Researcher: The target is the FAD assembly factor SdhE from Hyphomicrobiales: MSGLTRSSDGLDERRRRILFRAWHRGMREMDLILGGFANVEIETLSDAELDAFEALLEPDDQKVFSWISASEPTPAEFDTPLFRKIRDFHLSGRGLPA

The starting binder is a nanobody, numbered sequentially along its chain: QVQLVESGGGLVQPGGSLRLSCAASGILFNAFAVGWYRQAPGKQRELVARSRIIGPPEYADSVKGRFTISRDNDKSTVYLQMNSLKPEDTAVYYCNIYYRNPSTGRTEESWGQGTQVTVSS

Structure prediction before any mutation:
């Protein structure tokens, strides 16, 4: 299977599950924020980044959104390099097509 | 490709106001970014205002403090409130949206047909 030519093909089971969960939130903004990031970055995340991503999927979506949007401070346990990578991804507009 | 429908353009005196609308037909729920561009005769299309999922709206320097981008999710509509209009604002204004196509999973771009704004002394 050729690795990087299709969105979810060539992903291991863990990454496929994270990708699925990222797109199936209960909040539209969180679908776009997490799913949009995962579509581009999931294949290249380190194991530590995957751990942080899975942890970020557990809190209430409205709370996570408040942290990402900076309307509330991010708790220290969730203020990881991955969290900052997600936030910077959307602030910079990198997920937008050419 | 999804079509956007702009309205609210027209003829206005300098110092006047207009509010442009862009009907996004339900794709606003899938939008990563929404924006307004304009193109005056003989000039290239330029960004006027853009709003992303997070972060503050972005404005062209020439319109800061006079124009405000907003959205109404219930009406699936993006707005551009234009105050203190000047003759230099005369242009065709285009709505633009970057959204996730649910059928393909890809981020796509769509443009409206444009609405004319004329600021005439």
């Amino acid at each position: 299977m050729s690795g990087l030519t299709r969105s979810s093909d060539g992903l291991d089971e863990r990454r496929r599950r994270i990708l699925f969960r990222a797109w199936h939130r209960g909040m539209r903004e969180m679908d776009l924020i997490l799913g949009g990031f995962a579509n581009v970055e999931i294949e290249t995340l380190s194991d530590a980044e995957l751990d942080a991503f899975e942890a970020l999927l557990e809190p209430d979506d409205q709370k996570v959104f408040s942290w990402i949007s900076a309307s509330e401070p991010t708790p220290a346990e969730f203020d990881t390099p991955l969290f900052r990578k997600i936030r910077d991804f959307h602030l910079s507009g990198r997920g937008l097509p050419a | 490709q999804v079509q956007l429908v702009e309205s609210g353009g027209g003829l206005v005196q300098p110092g006047g106001s207009l509010r442009l609308s862009c009907a996004a037909s339900g794709i606003l729920f899938n939008a990563f970014a929404v924006g307004w561009y304009r193109q005056a005769p003989g000039k290239q299309r330029e960004l006027v205002a853009r709003s992303r999922i997070i972060g503050p709206p972005e404005y062209a320097d020439s319109v800061k403090g006079r124009f405000t981008i907003s959205r109404d999710n219930d009406k699936s509509t993006v707005y551009l409130q234009m105050n203190s209009l000047k003759p230099e604002d005369t242009a065709v204004y285009y709505c633009n949206i970057y959204y996730r196509n649910p059928s393909t999973g890809r981020t796509e771009e769509s443009w409206g047909q444009g609405t004319q704004v004329t600021v005439s002394s």

Where does it sit?

Modeller: Against a helical face of SdhE and the adjoining loops. In CDR1, Phe29 meets target Arg28, and Phe32 meets target Leu32, Gly36 and Leu96. In CDR2, Arg52, Ile53 and Ile54 cover a largely hydrophobic patch. CDR3 reaches target Trp23, Leu96 and Pro97. Every structure and outcome here is computed, with nothing measured in a lab.

Researcher: Would F29R+A33G+I53V leave the nanobody binding any differently from the start?

Modeller: Yes, far more weakly in the prediction, with no reliable placement. Arginine would bring like charge to target Arg28, while the other substitutions trim nonpolar surface beside target Leu96, Leu32 and Ile33. Any could contribute.

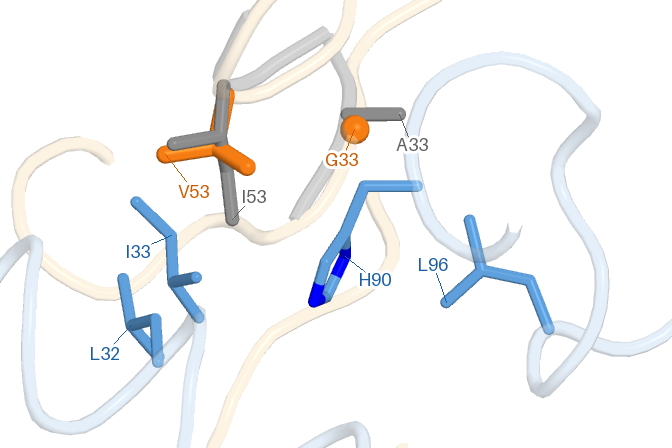
I53V and A33G by target Leu32, Ile33, His90 and Leu96, with old side chains gray, new ones orange and target residues blue. Each close-up shows one of several predicted models, with close polar atoms joined by dashes; the text goes by what most predictions agree on, which may be fewer bonds.

Researcher: What's I53E+Y98W+T107S likely to do to binding?

Modeller: Likely diminish it sharply; no dependable complex forms. Ile53 lies against target Leu32 and Ile33, where burying a carboxylate should be costly. The two CDR3 substitutions also alter side chains touching target Pro97.

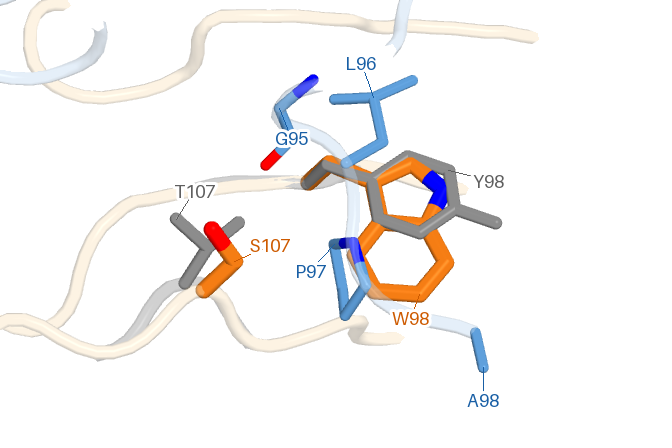
Y98W and T107S, overlaid on the earlier pose, near target Leu96 and Pro97.

Researcher: Would the F29I+I54D+Y98F variant bind weaker or stronger?

Modeller: Much weaker, most likely, and its position is uncertain. Ile54 nestles among target Ile68, Ser69, Arg87, His90 and Leu91. Aspartate, short and charged, seems a harsher change than the other two, which stay hydrophobic.

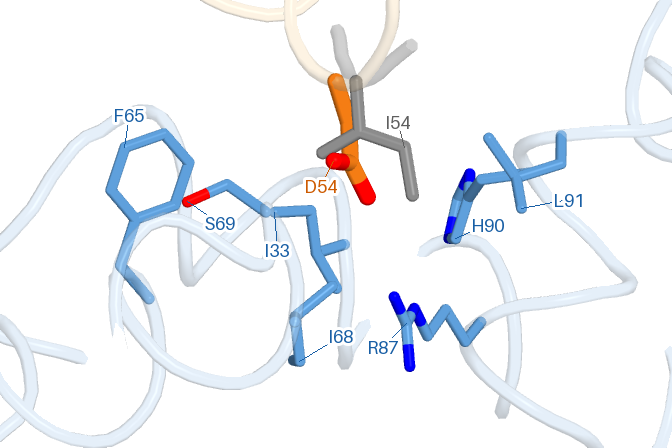
I54D, overlaid on the earlier pose, among target Ile68, Arg87, His90 and Leu91.

Researcher: Would A31M+F32Y make a difference?

Modeller: Yes, predicted binding is far weaker, with no settled arrangement. Ala31 only grazes target Leu32, whereas Phe32 rests on Leu32, Gly36 and Leu96. That snug spot may have no room for tyrosine's hydroxyl.

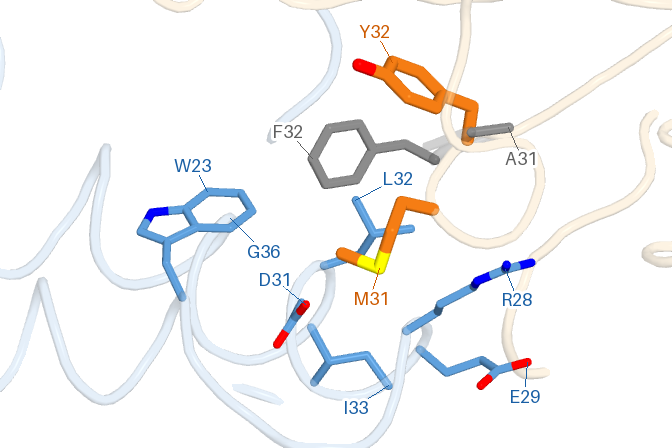
F32Y and A31M, overlaid on the earlier pose, near target Leu32 and Gly36.

Researcher: What should F29Y+I54N+Y98S do?

Modeller: Likely diminish binding greatly; the model cannot place it securely. Asparagine puts a polar amide in Ile54's oily niche, and serine removes the ring lying against target Leu96 and Pro97. Tyrosine at 29 is milder.

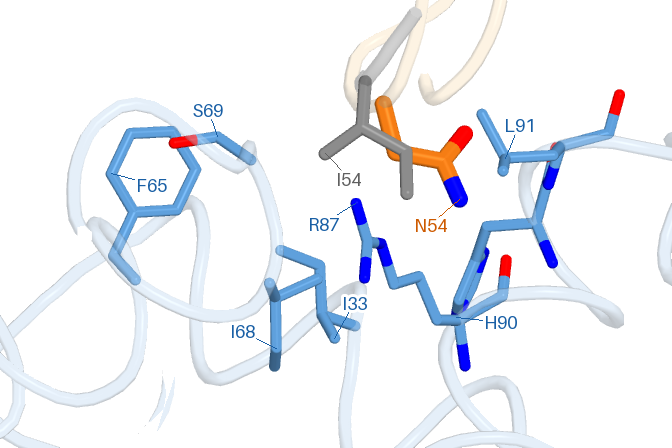
I54N, overlaid on the earlier pose, among target Ile68, His90 and Leu91.

Researcher: Would A33P+R100P bind weaker or stronger?

Modeller: Far weaker, most likely, without a credible docking. Ala33 skims target Leu96, and Arg100 leans on target Trp23. Proline restricts the backbone and removes its hydrogen-bond donor, which either position might tolerate poorly.

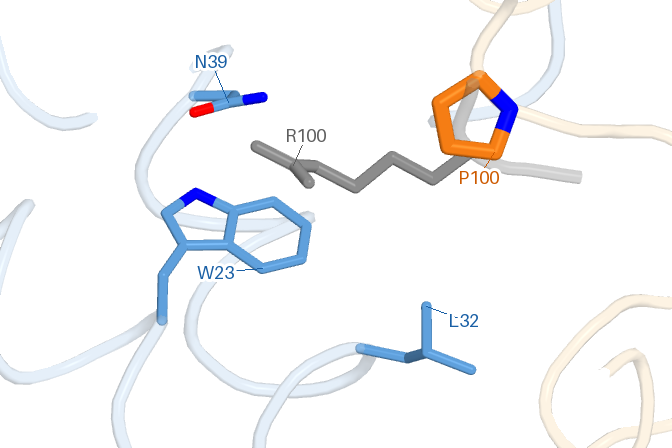
R100P, overlaid on the earlier pose, near target Trp23, Leu32 and Asn39.

Researcher: Would I53M+R100I bind any differently?

Modeller: Yes, much more weakly by prediction, and the pose is unreliable. Both new residues are hydrophobic, so shape may matter: methionine loses the branching beside target Leu32 and Ile33, and isoleucine lacks arginine's reach toward Trp23.

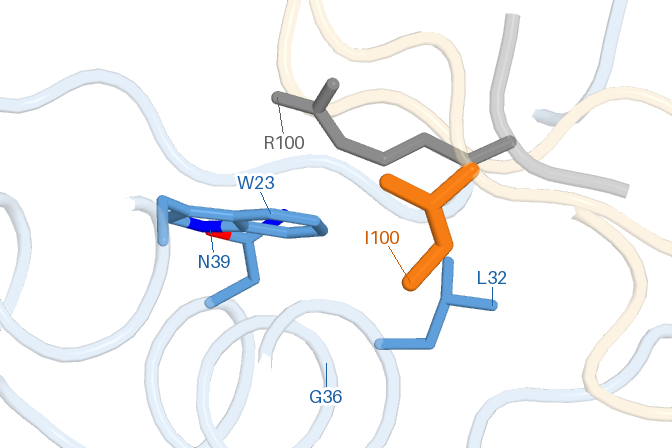
R100I near target Trp23, Leu32 and Asn39.

Researcher: What's F29E+R52L likely to do?

Modeller: Likely enhance binding. Leu52 keeps arginine's contact with target Gly93 and adds Leu91, extending the hydrophobic patch. Glu29 touches target Arg28 more lightly than phenylalanine but offers an opposite charge, and binder Asn30 gains a hydrogen bond to that arginine. Either substitution could be responsible. This becomes the best design so far.

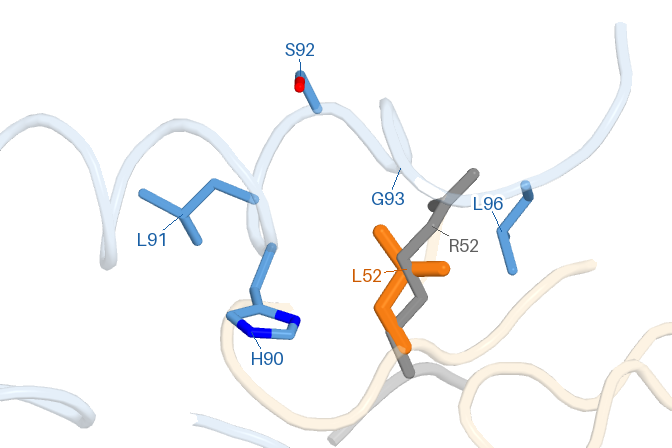
R52L beside target His90, Leu91 and Gly93.

Researcher: On that design, would E29S+E58Q+R106I bind weaker or stronger?

Modeller: Probably neither; roughly equal. Ser29 brushes target Arg28 and Leu32 as glutamate does, suggesting the charge is dispensable here. Gln58 in CDR2 gains a faint touch of target Leu91, and position 106 in CDR3 stays clear of the target. None is carried forward.

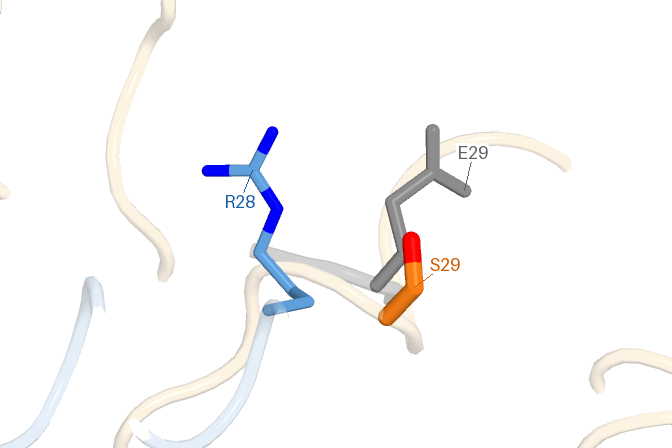
E29S beside target Arg28.

Researcher: Would E58Q+T107P+E109I bind differently from the best design so far?

Modeller: Yes, more strongly, the model predicts. None of the three old residues holds a steady contact. Now Pro107 meets target Leu4, Ile109 grazes Gly95, and Gln58 grazes Leu91. Binder Tyr98 leaves target Pro97, but framework Tyr37 settles against it and hydrogen-bonds to its backbone, while binder Arg50 meets Leu96. E58Q also appears in the neutral trial, so I suspect the nonpolar CDR3 pair. All three are kept.

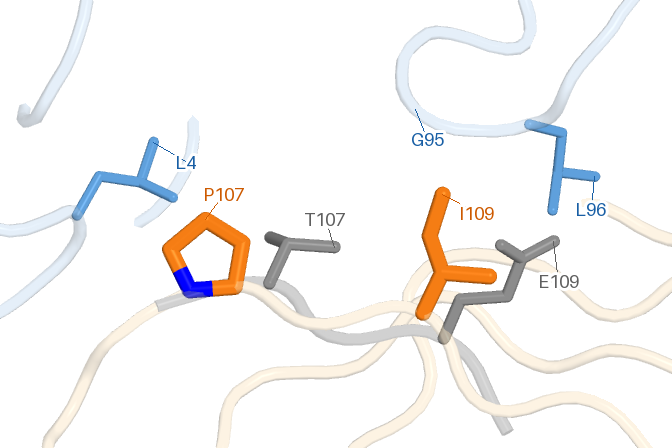
T107P and E109I near target Leu4, Gly95 and Leu96.

Researcher: What's N30Y+I53V+Y98R likely to do from there?

Modeller: Likely diminish binding severely, leaving no trustworthy pose. Tyrosine replaces the amide bonded to target Arg28, valine shortens the side chain against target Leu32, Ile33 and His90, and arginine brings positive charge toward target Arg94.

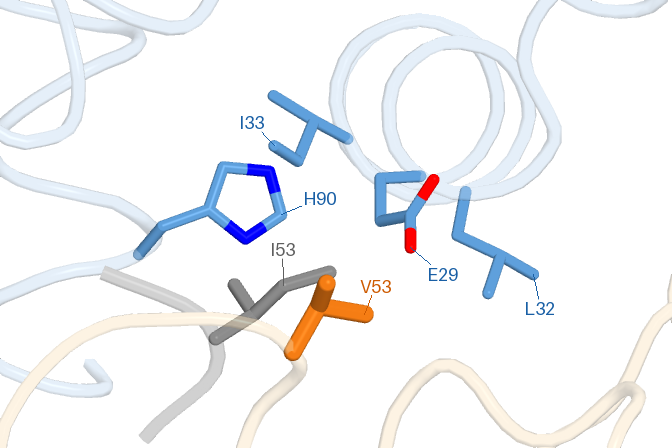
I53V beside target Leu32, Ile33 and His90.

Researcher: Would I53R+R100S bind weaker or stronger?

Modeller: Much weaker, most likely, with the placement in doubt. Position 53 would push a long, charged side chain into hydrophobic surroundings, and serine is probably too small to replace Arg100 against target Trp23 and Leu32.

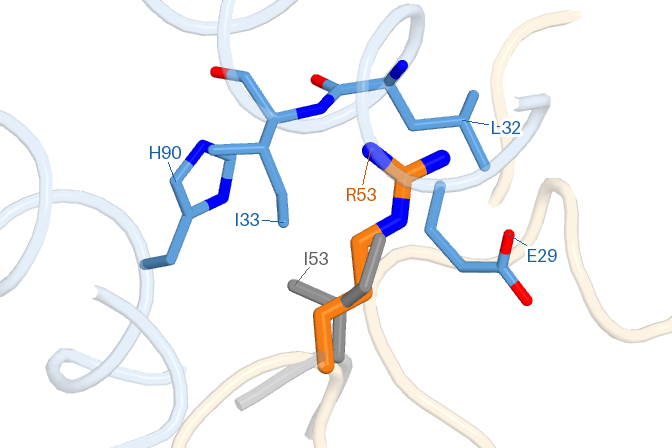
I53R, overlaid on the earlier pose, beside target Leu32, Ile33 and His90.

Researcher: Would A33T+Y98W+P107V change binding?

Modeller: Yes, it is expected to be far weaker, and no clear complex emerges. Ala33 and Tyr98 both now press against target Leu96, so enlarging them may crowd it. Valine also gives up proline's rigidity beside target Leu4.

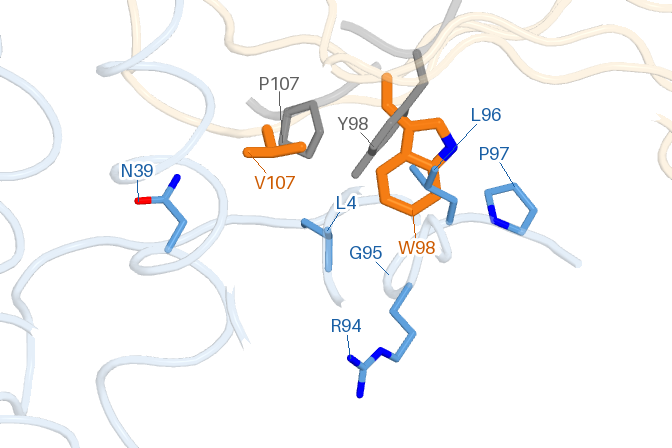
Y98W and P107V near target Leu4, Arg94 and Leu96.

Researcher: What's A31M+Y98Q+R100P likely to do?

Modeller: Likely enhance binding. Gln98 keeps tyrosine's contact with target Leu96 and adds a hydrogen bond to the backbone of Arg94. Pro100 retains target Trp23 and trades Leu32 for Leu4. Met31, like alanine, only skims Leu32. Elsewhere, binder Glu29, Asn30 and Phe32 close on target Arg28, Leu4 and His90 respectively, while Ile54 loses Ser69. This is now the best design so far.

Researcher: How does that fit the earlier trials with A31M and R100P?

Modeller: Their partners there, F32Y and A33P, may have caused those predicted losses, or the changed background may matter. Neither is tested alone.

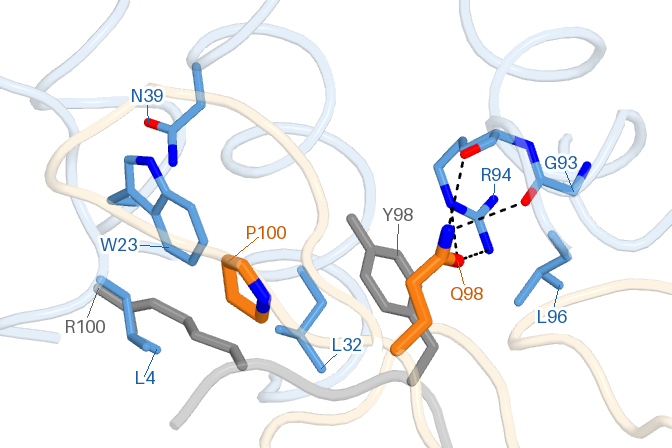
Y98Q and R100P near target Leu4, Trp23, Arg94 and Leu96.

Researcher: Would E29S+P100Y+P102S bind weaker than that design, or stronger?

Modeller: Far weaker, most likely, and the nanobody shifts. Tyr100 meets target Arg28 instead of Leu4 and Trp23, Ser102 loses proline's hold on target Gly3 and Leu4, and Ser29 loses Arg28. Binder Asn30's hydrogen bond goes too, and new contacts, including Gln58 bonding to target Leu91's backbone, do not compensate. E29S seems tolerated earlier, which points toward the lost prolines.

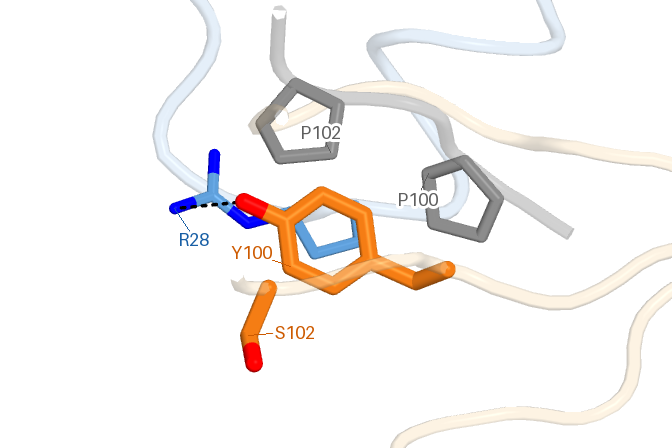
P100Y and P102S near target Arg28, with the old binder overlaid on the new pose.

Researcher: Would M31K+R50W+N96K bind any differently?

Modeller: Yes, far more weakly in the model, with no firm placement. Arg50 in CDR2 lies along target Leu96 and hydrogen-bonds to Pro97's backbone, a reach tryptophan probably cannot copy. The lysines add charge where the binder lightly touches target Leu32 and Pro97.

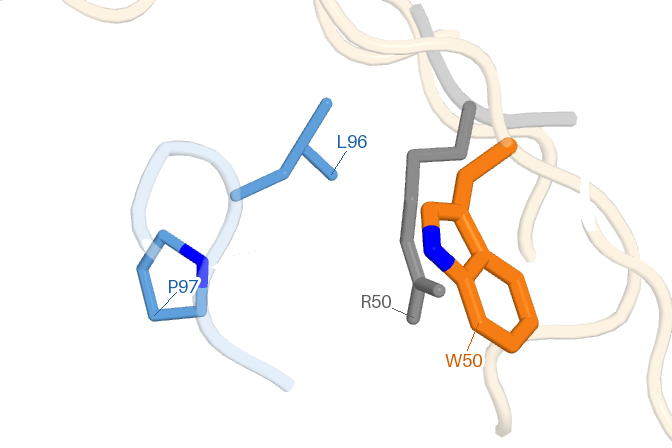
R50W beside target Leu96 and Pro97.

Researcher: What's F32H+I54E+R106Q likely to do?

Modeller: Likely diminish binding greatly; the pose becomes doubtful. Two hydrophobic anchors turn polar: Phe32 against target Leu32, Gly36 and His90, and Ile54 in its niche. Nearby target Arg87 evidently does not rescue a glutamate in this combination. Arg106 only brushes target Val40, so it probably matters less.

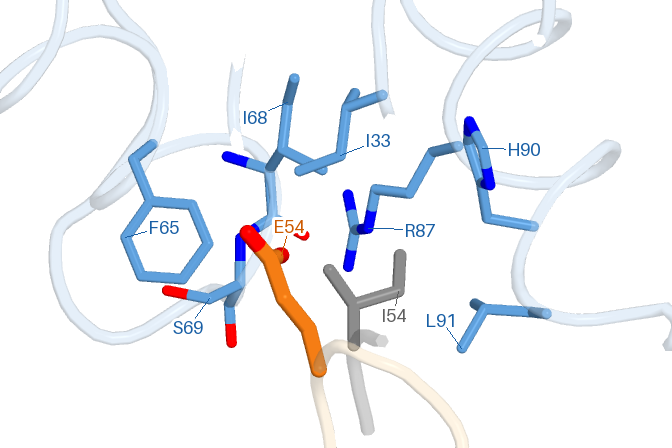
I54E, overlaid on the earlier pose, among target Ile33, Ile68, Arg87 and Leu91.

Researcher: Would F32N+P100A bind weaker or stronger?

Modeller: Much weaker, most likely, and it docks unconvincingly. Both substitutions remove a ring: asparagine cannot cover the helix surface under Phe32, and alanine offers less to target Leu4 and Trp23 while probably loosening CDR3.

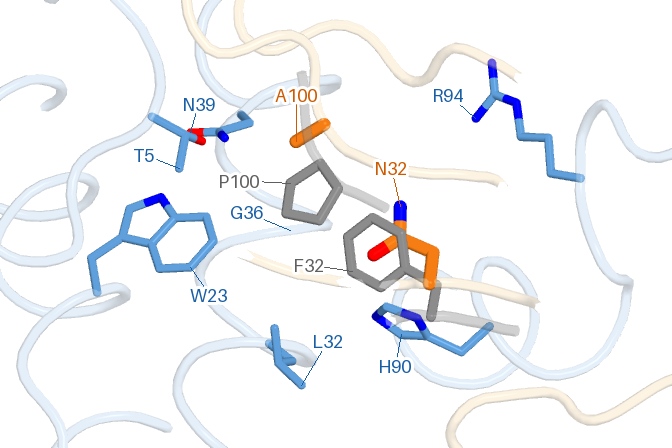
F32N and P100A, overlaid on the earlier pose, near target Trp23, Leu32 and Gly36.

Researcher: Would F32L+A33D+N96R make any difference?

Modeller: Yes, far weaker binding is predicted, with no reliable arrangement. Leucine stays hydrophobic but lacks the flat face over target Gly36. Aspartate puts charge against target Leu96, and arginine adds bulk beside Pro97. Their effects cannot be separated.

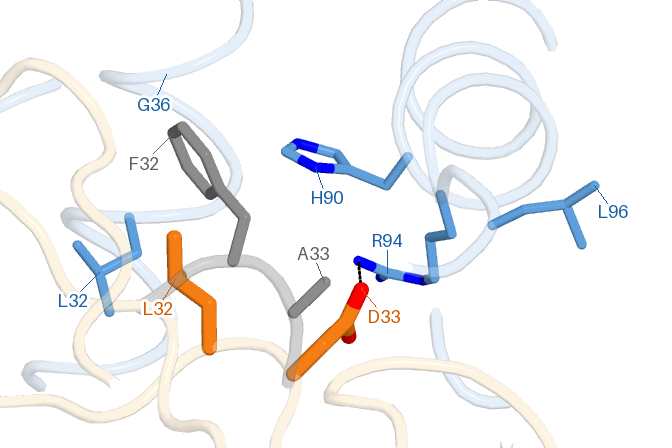
F32L and A33D, overlaid on the earlier pose, near target Leu32, Gly36 and Leu96.

Researcher: Which design comes out best overall?

Modeller: The one carrying F29E+A31M+R52L+E58Q+Y98Q+R100P+T107P+E109I. It is predicted to bind far better than the start, with a confidently modelled interface: QVQLVESGGGLVQPGGSLRLSCAASGILENMFAVGWYRQAPGKQRELVARSLIIGPPQYADSVKGRFTISRDNDKSTVYLQMNSLKPEDTAVYYCNIQYPNPSTGRPEISWGQGTQVTVSS

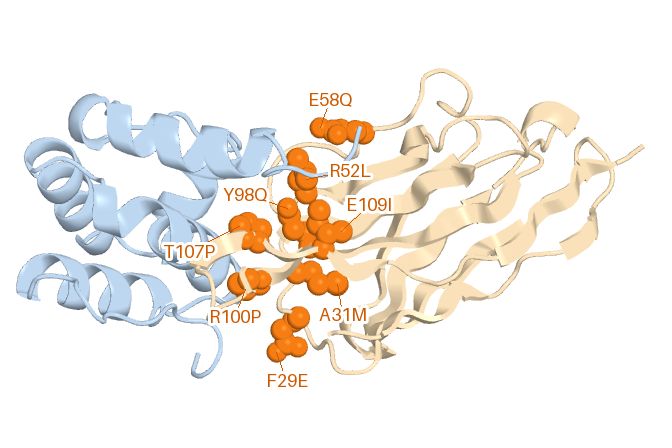
The final complex, target pale blue and binder pale orange, with side chains that differ from the start as orange spheres.

Researcher: So what does this target want from a binder?

Modeller: The predictions favor a closely fitted hydrophobic center: binder Phe32 over target Leu32 and Gly36, with Leu52, Ile53 and Ile54 covering the patch formed by target Leu32, Ile33, Ile68, His90 and Leu91. Around target Leu96 and Pro97, they favor a small Ala33 and nonpolar Ile109 and Trp111, with Tyr37, Arg50 and Gln98 hydrogen-bonding to that loop's backbone. Binder Pro100 and Pro102 meet target Leu4, with Pro100 also against Trp23, and binder Asn30 supplies a hydrogen bond to target Arg28.

They disfavor polar or charged replacements at binder 32, 53 and 54, added bulk or charge at 33, and tryptophan at 50 or 98. Even conservative changes at 32 and 53 appear only in variants predicted to bind far worse. Every trial combines substitutions, though, so these preferences for individual positions remain inferences.